# Binder variants against Gimesia XerC

A lysine, long, flexible and positively charged, projects from a helix of the tyrosine recombinase XerC from Gimesia. It belongs to a site that mixes leucines and alanines with many acidic and basic side chains. Every structure and outcome described here is a computed prediction, untested by experiment.

Target sequence: MAKLQTVQEFVTAYLKHVKAGMSPSTLKTYTKNLKPFLERFHNRCFSDLEPFEIEEYFDQVKLKQDGSEKAPDTIRLLMTAFENLQKWGIENKQLQERVAPRMKKPKGRRRERLPNERERELLLRAASPAFRLVYKALRQSGCRPNEMARAMIADLVTFDDSRMVVLSDHKTAKKTGEARRIPVGEKLGALIDASIGDRTEGPLFLSPRGSPWTAATLSKTFYRLRKRLNLADDLVLYLTRHEHATQVYSKTKDIHATARALGHSSIQTTQRYVKDNVEELTTNQDCVE

Starting minibinder, 80 residues: MTAEERRELERRTEALEREFARLEKGATEEELQAFMLKARKVFAAMAIEGESEVKDLLERVSVLYFKARRLKRRVREAAQ

Modelled complex:
């Protein structure tokens, strides 16, 4: 194995390693984020760099030309690229030890997200039975929180062996003349049946106190539960519709099936078409976990 | 859920499996509809539980429900 000495040699060998073992996108990212390090130190012996030189480099490279700091994610990527290069050099016995101590990375901006499987299990285990049912229904149906909250038993229509929730009174319905239709497969049906019990009227889902849910009370209940469990602050309820669409597409690979599951586009159709296709819709819905 | 609750759901699932085995040998459309309603009640009983705790039972009941629905359709078509 050839002995590497200069920063130029280390970066060249490392990027060759990345090219052979990783995606072109990853190679592009690492190349970009190592370029300033290479420009500053290319002919220096990597093991001769002192900790203060690395610290000074990051103090400088994190600034824009106007003197303000770059975005936290950009700074974090610059630091990560250097850390990975140093780690690779040690793992390949080209560096005996770290050139610089680990530096505190700025936190990146968090994107809002749904709970993962473990987080979901914790939430559901701690949730009241009433919230557990409606949360599962939001995930299973992909409908908006206010749609599920205001759905009534009277809105539940049965066709042969299939069921559907028909919401006729909204701004969208008045503009298009078409009611919002939510197909009810076996999984969503089980949740509805468990919530309704022996009731013959009222909302499909009730709060623990027996009052109707609203979009606001659903979100507030989710927030309180998240805080009580000390779960991540980036978890939000309202993305259940997006996740439903993603799961339908991932399992069907059919953009039209996904659009139909969300009630979009050209399947804004006659009552007859929807009835004829309910079994397909419920089958696709029941694939959602 | 408690171990007792799990055993009860297991017993109900097993009862559905035995009932469907009998229905496969000959059943009316009405008997299959009644079976499907029984299966819905078991689904509802499992709906509030953690998904990982009842996943195996949900899958077993789902198979029976879909088989019953297909058999009901064939019985109805044969009567026409």
């Amino acid at each position: 194995m050839a002995k590497l000495q200069t920063v130029q040699e280390f970066v060249t060998a490392y990027l060759k390693h990345v090219k052979a073992g990783m995606s072109p996108s990853t190679l592009k990212t690492y190349t970009k984020n190592l370029k300033p390090f290479l420009e500053r130190f290319h002919n220096r012996c990597f093991s001769d760099l002192e900790p203060f030189e690395i610290e000074e480099y990051f103090d400088q490279v994190k600034l824009k030309q106007d003197g303000s700091e770059k975005a936290p994610d950009t700074i974090r990527l610059l630091m990560t690229a250097f850390e990975n290069l140093q780690k690779w050099g040690i793992e390949n016995k080209q560096l005996q030890e770290r050139v610089a101590p680990r530096m505190k990375k700025p936190k990146g901006r968090r994107r809002e997200r749904l709970p993962n499987e473990r987080e979901r299990e914790l939430l559901l285990r701690a949730a009241s039975p009433a919230f557990r049912l409606v949360y599962k229904a939001l995930r299973q149906s992909g409908c908006r929180p206010n749609e599920m909250a205001r759905a009534m038993i009277a809105d539940l229509v049965t066709f042969d062996d299939s069921r559907m929730v028909v919401l006729s009174d909204h701004k969208t319905a008045k503009k298009t003349g078409e009611a919002r239709r939510i197909p009810v497969g076996e999984k969503l049906g089980a949740l509805i049946d468990a919530s309704i019990g022996d009731r013959t009227e009222g909302p499909l889902f009730l709060s623990p106190r027996g009052s109707p849910w609203t979009a606001a009370t659903l979100s507030k209940t989710f927030y309180r539960l998240r805080k009580r469990l000390n779960l991540a602050d980036d978890l939000v309820l309202y993305l259940t519709r997006h996740e439903h669409a993603t799961q339908v597409y991932s399992k069907t690979k059919d953009i039209h099936a996904t659009a139909r599951a969300l009630g979009h586009s050209s399947i804004q159709t006659t009552q007859r078409y929807v009835k004829d296709n309910v079994e397909e819709l419920t089958t696709n819905q029941d694939c959602v976990e | 859920m408690t171990a007792e609750e799990r055993r009860e759901l297991e017993r109900r699932t097993e009862a559905l499996e035995r009932e469907f085995a009998r229905l496969e040998k000959g059943a009316t459309e009405e008997e299959l509809q009644a079976f499907m309603l029984k299966a819905r009640k078991v689904f509802a009983a499992m709906a509030i539980e953690g998904e990982s705790e009842v996943k195996d039972l949900l899958e077993r009941v789902s198979v029976l429900y879909f088989k019953a629905r297909r058999l009901k359709r064939r019985v109805r078509e044969a009567a026409q």

Each design is made from, and compared with, the best one so far, called the template. The starting binder has no reliable placement on the target.

## The binder's helices and the loop before helix 3

Design 1 changes F to L at position 20, in helix 1, and S to E at position 52, in helix 3, and is predicted to destabilize the complex. It trims an aromatic side chain and adds a negative charge, but without a reliable pose neither can be tied to a contact.

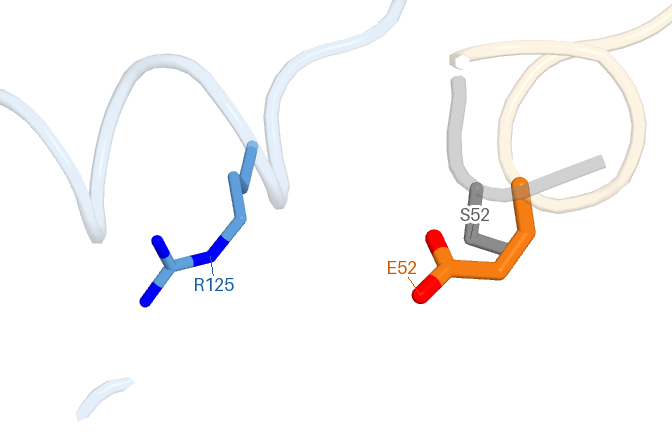
S to E at position 52 near target R125, with the old binder laid onto the new pose, the old side chain gray, the new one orange and target residues blue. Each close-up shows one of several predicted models, with close polar atoms joined by dashes; the text goes by what most predictions agree on, which may be fewer bonds.

Design 2 makes only the S to E change at position 52, which is also predicted to destabilize the complex. Glutamate is thus unfavorable by itself on this template, though the uncertain placement hides the reason.

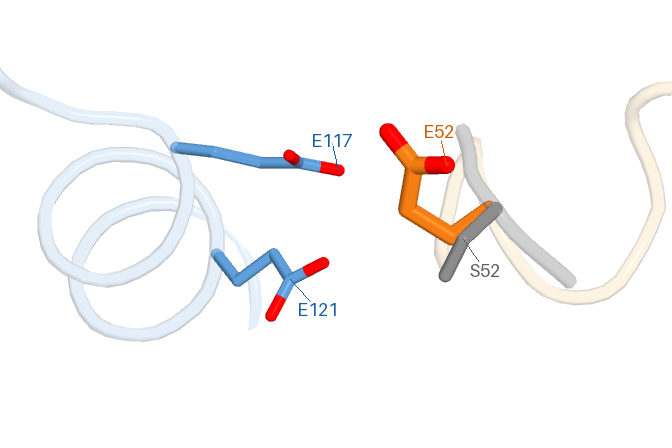
S to E at position 52, with target E117 and E121.

In design 3, E to I at loop position 49 gives a predicted loss of stability. A branched hydrocarbon replaces an acid, and the binder still has no dependable position.

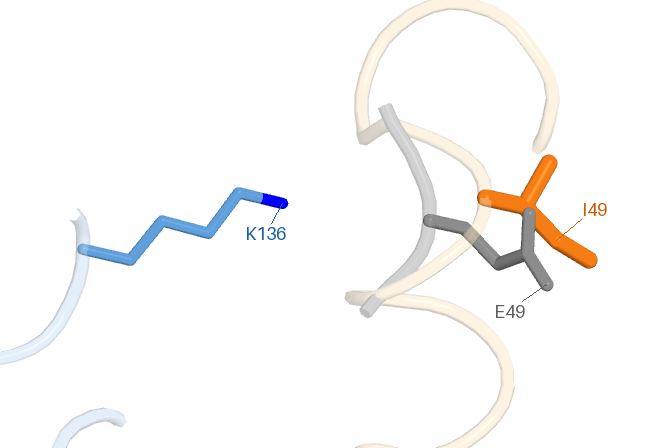
E to I at position 49, with target K136.

Design 4, E to L at position 49, is likewise predicted to destabilize the complex. Leucine branches farther from the backbone than isoleucine, so branching alone seems an unlikely cause. There are no trustworthy contacts to compare.

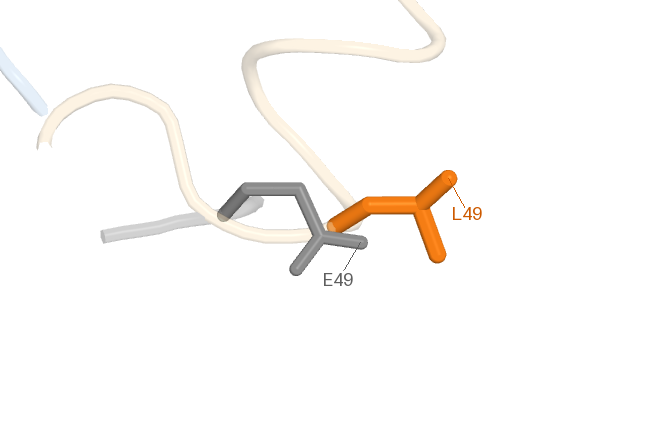
E to L at position 49, with the old binder laid onto the new pose and no target residue close enough to draw.

Design 5 pairs R to P at position 40, in helix 2, with R to M at position 69, in helix 3, and the predicted complex is less stable. Both changes remove a positive charge, and proline tends to disrupt helices. The pose stays unresolved, and either change could be responsible.

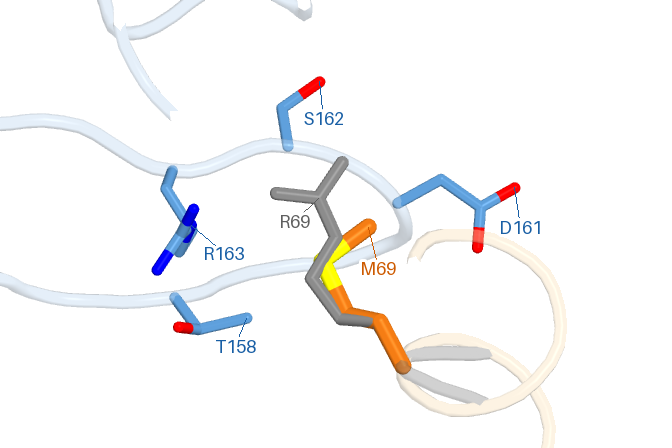
R to M at position 69 near target T158, D161, S162 and R163, with the old binder laid onto the new pose.

R to N at position 69, design 6, is predicted to destabilize the complex. Both designs lacking this arginine fall behind, which may mean its charge is useful, although neither yields contacts to confirm it.

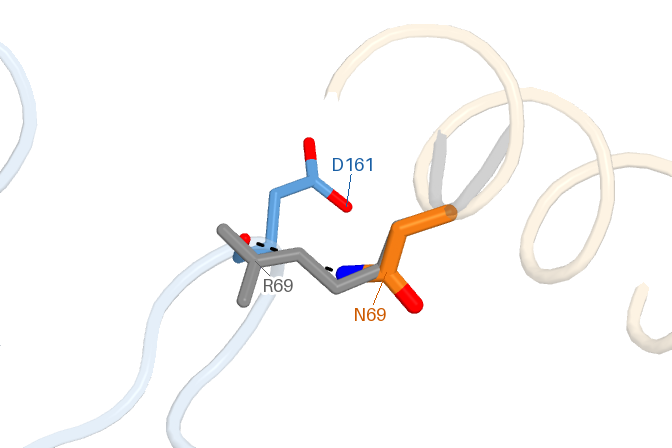
R to N at position 69 near target D161, with the old binder laid onto the new pose.

Design 7 shortens I to V at loop position 48, with a destabilizing effect in the prediction. Valine offers less hydrophobic surface, but with the placement uncertain this is only a possible explanation. The starting binder remains the template.

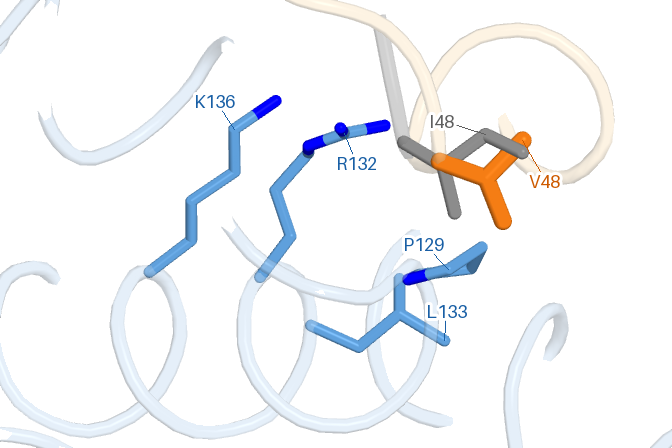
I to V at position 48, with target P129, R132, L133 and K136.

## Around target E186

Design 8 changes F to L at position 43, in helix 2, and is predicted to stabilize the complex greatly. The binder now takes a well-defined position, with L43 resting against target E186. Leucine keeps the hydrophobic character with less bulk, which may let helix 2 settle onto the target. This design becomes the template.

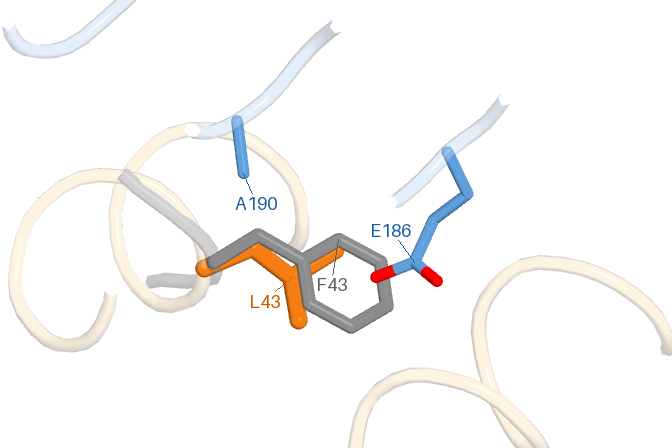
F to L at position 43, with target E186 and A190.

In design 9, F to R at position 66, in helix 3, is predicted to stabilize the complex. The phenylalanine has no consistent target contact, whereas arginine lies against target E186 and forms a salt bridge with it. Binder L43 loses its own contact with E186, but the charge pairing apparently outweighs that. R66 joins L43 in the template.

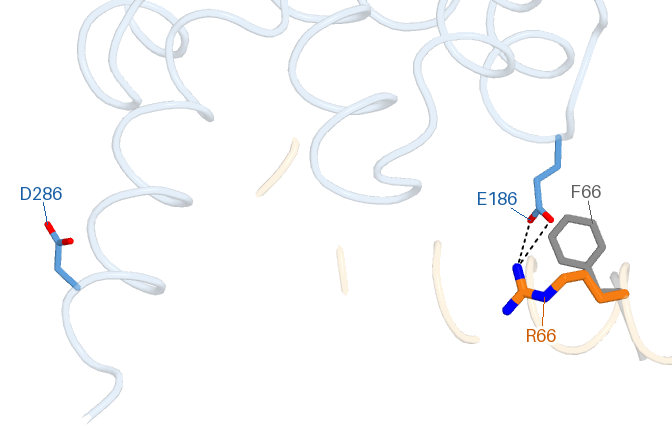
F to R at position 66, with target E186 and D286.

## Target K136 and the helix carrying A190

Design 10 combines E to A at position 49 with E to D at position 51, in helix 3, and leaves predicted stability about the same. Position 49 keeps its hydrogen bond to target K136, a backbone interaction that needs no glutamate. The shorter acid at 51 trades a salt bridge with target R139 for one with K136, plausibly an even exchange. Neither change is kept.

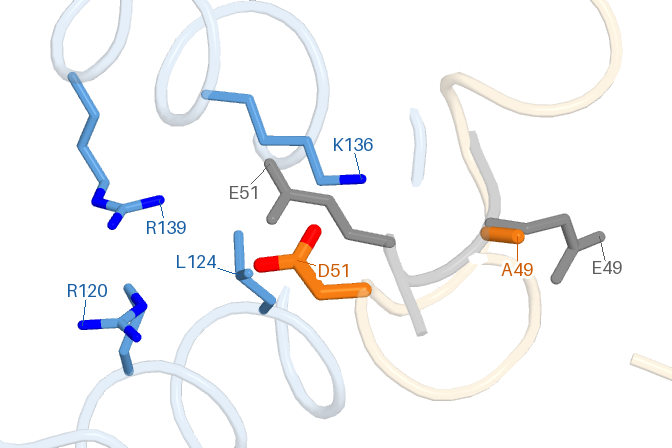
E to D at position 51 and E to A at position 49, with target R120, L124, K136 and R139.

Design 11, E to A at position 49 with R to E at position 66, is predicted to destabilize the complex severely. The binder can no longer be placed reliably. Since A49 is tolerated in design 10, suspicion falls on E66, which puts an acid where arginine paired with target E186. That change is not tested alone, however.

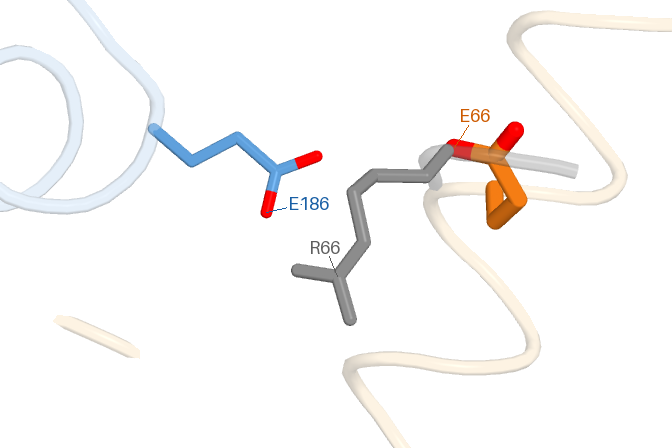
R to E at position 66, with target E186.

A to W at position 47, in helix 2, gives design 12 a large predicted drop in stability. In the template, this alanine nestles against target A190 and L191 while its backbone hydrogen-bonds to K136. With tryptophan the defined pose disappears, probably because the rings cannot fit a space suited to a methyl group.

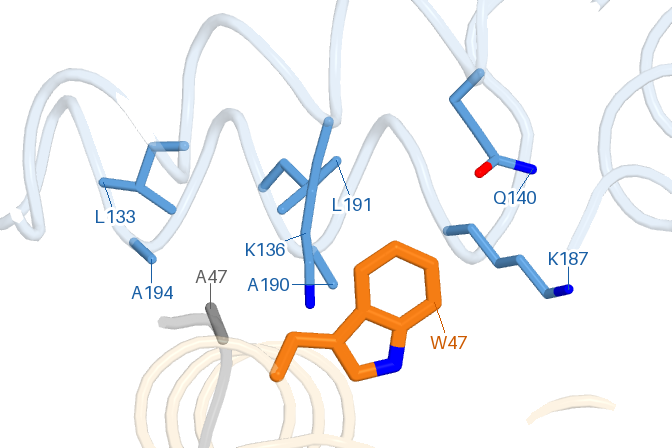
A to W at position 47, with target residues including K136, A190 and L191.

Design 13 changes E to Y at position 49 and is predicted to stabilize the complex. The backbone hydrogen bond to target K136 persists, and neighboring binder I48 gains packing against target R132. Tyrosine adds no contact of its own, so it may act by adjusting the loop. Isoleucine and leucine fared worse here on the starting template, so simply removing the acid is a doubtful explanation. Y49 is carried forward.

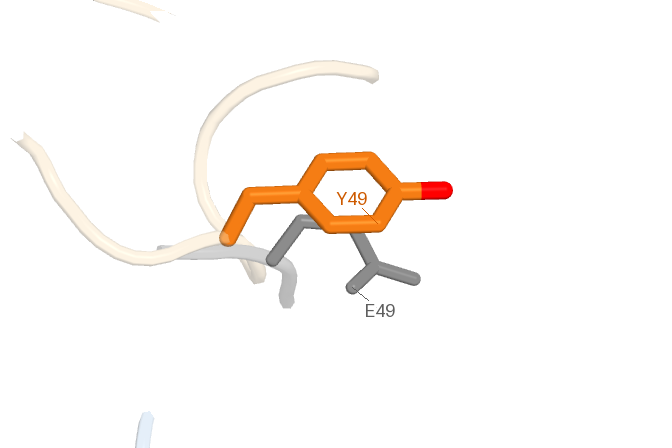
E to Y at position 49, with no target residue close enough to draw.

With A to Y at position 44, in helix 2, design 14 is predicted to destabilize the complex sharply. The alanine sits against target D193 and A194, and its replacement leaves no dependable pose. As at position 47, the helix probably lies too close to the target to admit a ring.

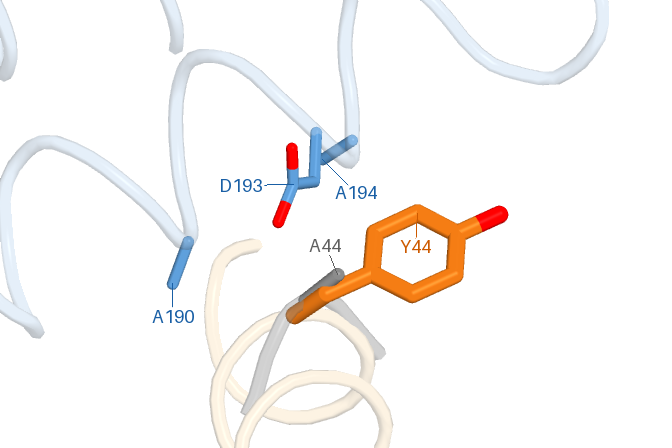
A to Y at position 44, with target A190, D193 and A194.

## Toward target L124

Design 15 changes G to Y at loop position 50, and predicted stability is essentially unchanged. Glycine only grazes target K136, while tyrosine lies against target E121 and L124. The contacts do not explain why this added packing brings no gain. The template keeps its glycine.

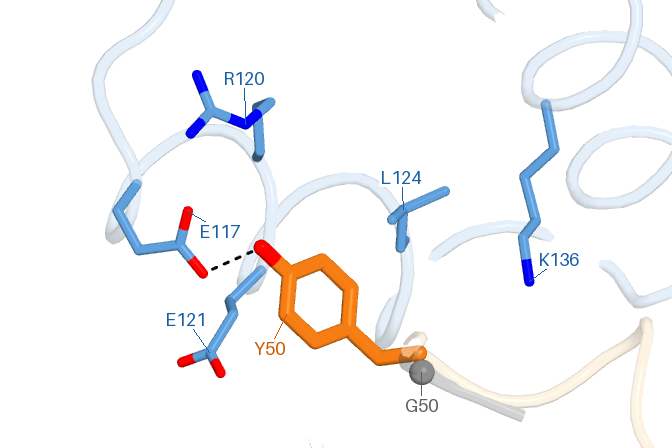
G to Y at position 50, with target residues including E121, L124 and K136.

Design 16 joins G to L at position 50 with L to F at position 58, in helix 3, and the pair is predicted to stabilize the complex. Binder L50 reaches target L124 and R125. Position 58, previously without a steady contact, now meets target E186, K187 and A190, and binder S52 gains a hydrogen bond to target E121. Both new side chains plausibly cover nonpolar surface, including the carbon stems of charged residues, but their contributions cannot be separated. Both are kept.

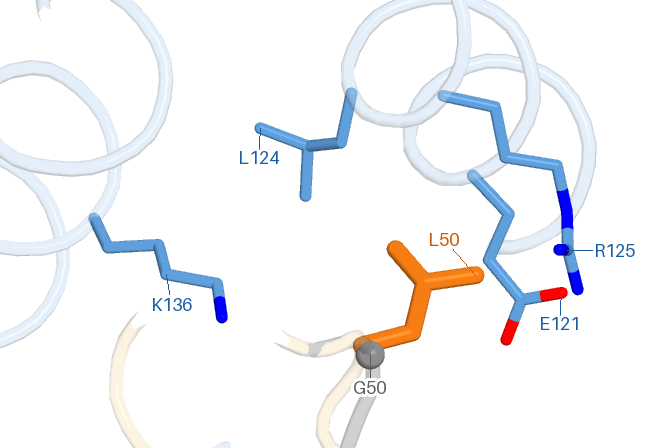
G to L at position 50, with target E121, L124, R125 and K136.

## The whole interface

Design 16 is the best of the series, with a complex predicted to be far more stable than that of the starting binder. It carries L43, Y49, L50, F58 and R66.

Final sequence: MTAEERRELERRTEALEREFARLEKGATEEELQAFMLKARKVLAAMAIYLESEVKDLFERVSVLYRKARRLKRRVREAAQ

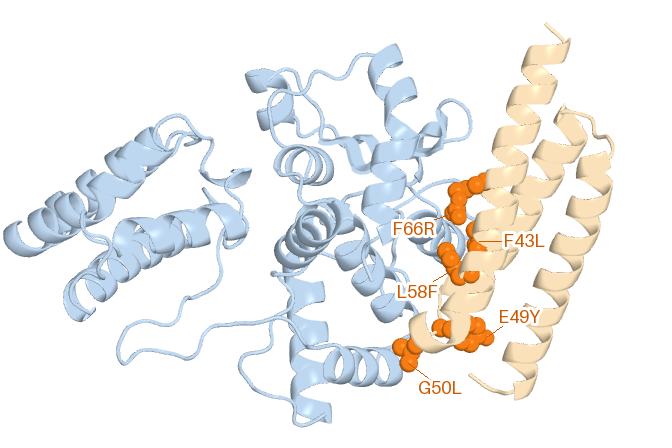
The final complex, with the target pale blue, the binder pale orange and side chains that differ from the start as orange spheres.

The predictions favor small side chains where binder helix 2 meets the target's A190 to A194 stretch: alanine at 44 and 47, with leucine rather than phenylalanine at 43. In the binder's loop, they favor I48 against target P129, R132 and L133, and tyrosine at 49, with the backbones of 47 and 49 bonded to target K136. Hydrophobic L50 and F58 are favored as a pair.

Complementary charges surround this packing in the model. Binder R66 pairs with target E186, R40 with D193, R69 and R73 with E279, K72 with D161, and R76 with D160. Binder E51 and E53 meet target K187 and R125, respectively. Most of these pairings are not tested individually.

The predictions argue against large rings at binder positions 44 and 47 and, less directly, an acid at 66. On the starting template they also disfavor glutamate at 52, valine at 48, isoleucine or leucine at 49, and giving up the arginine at 69.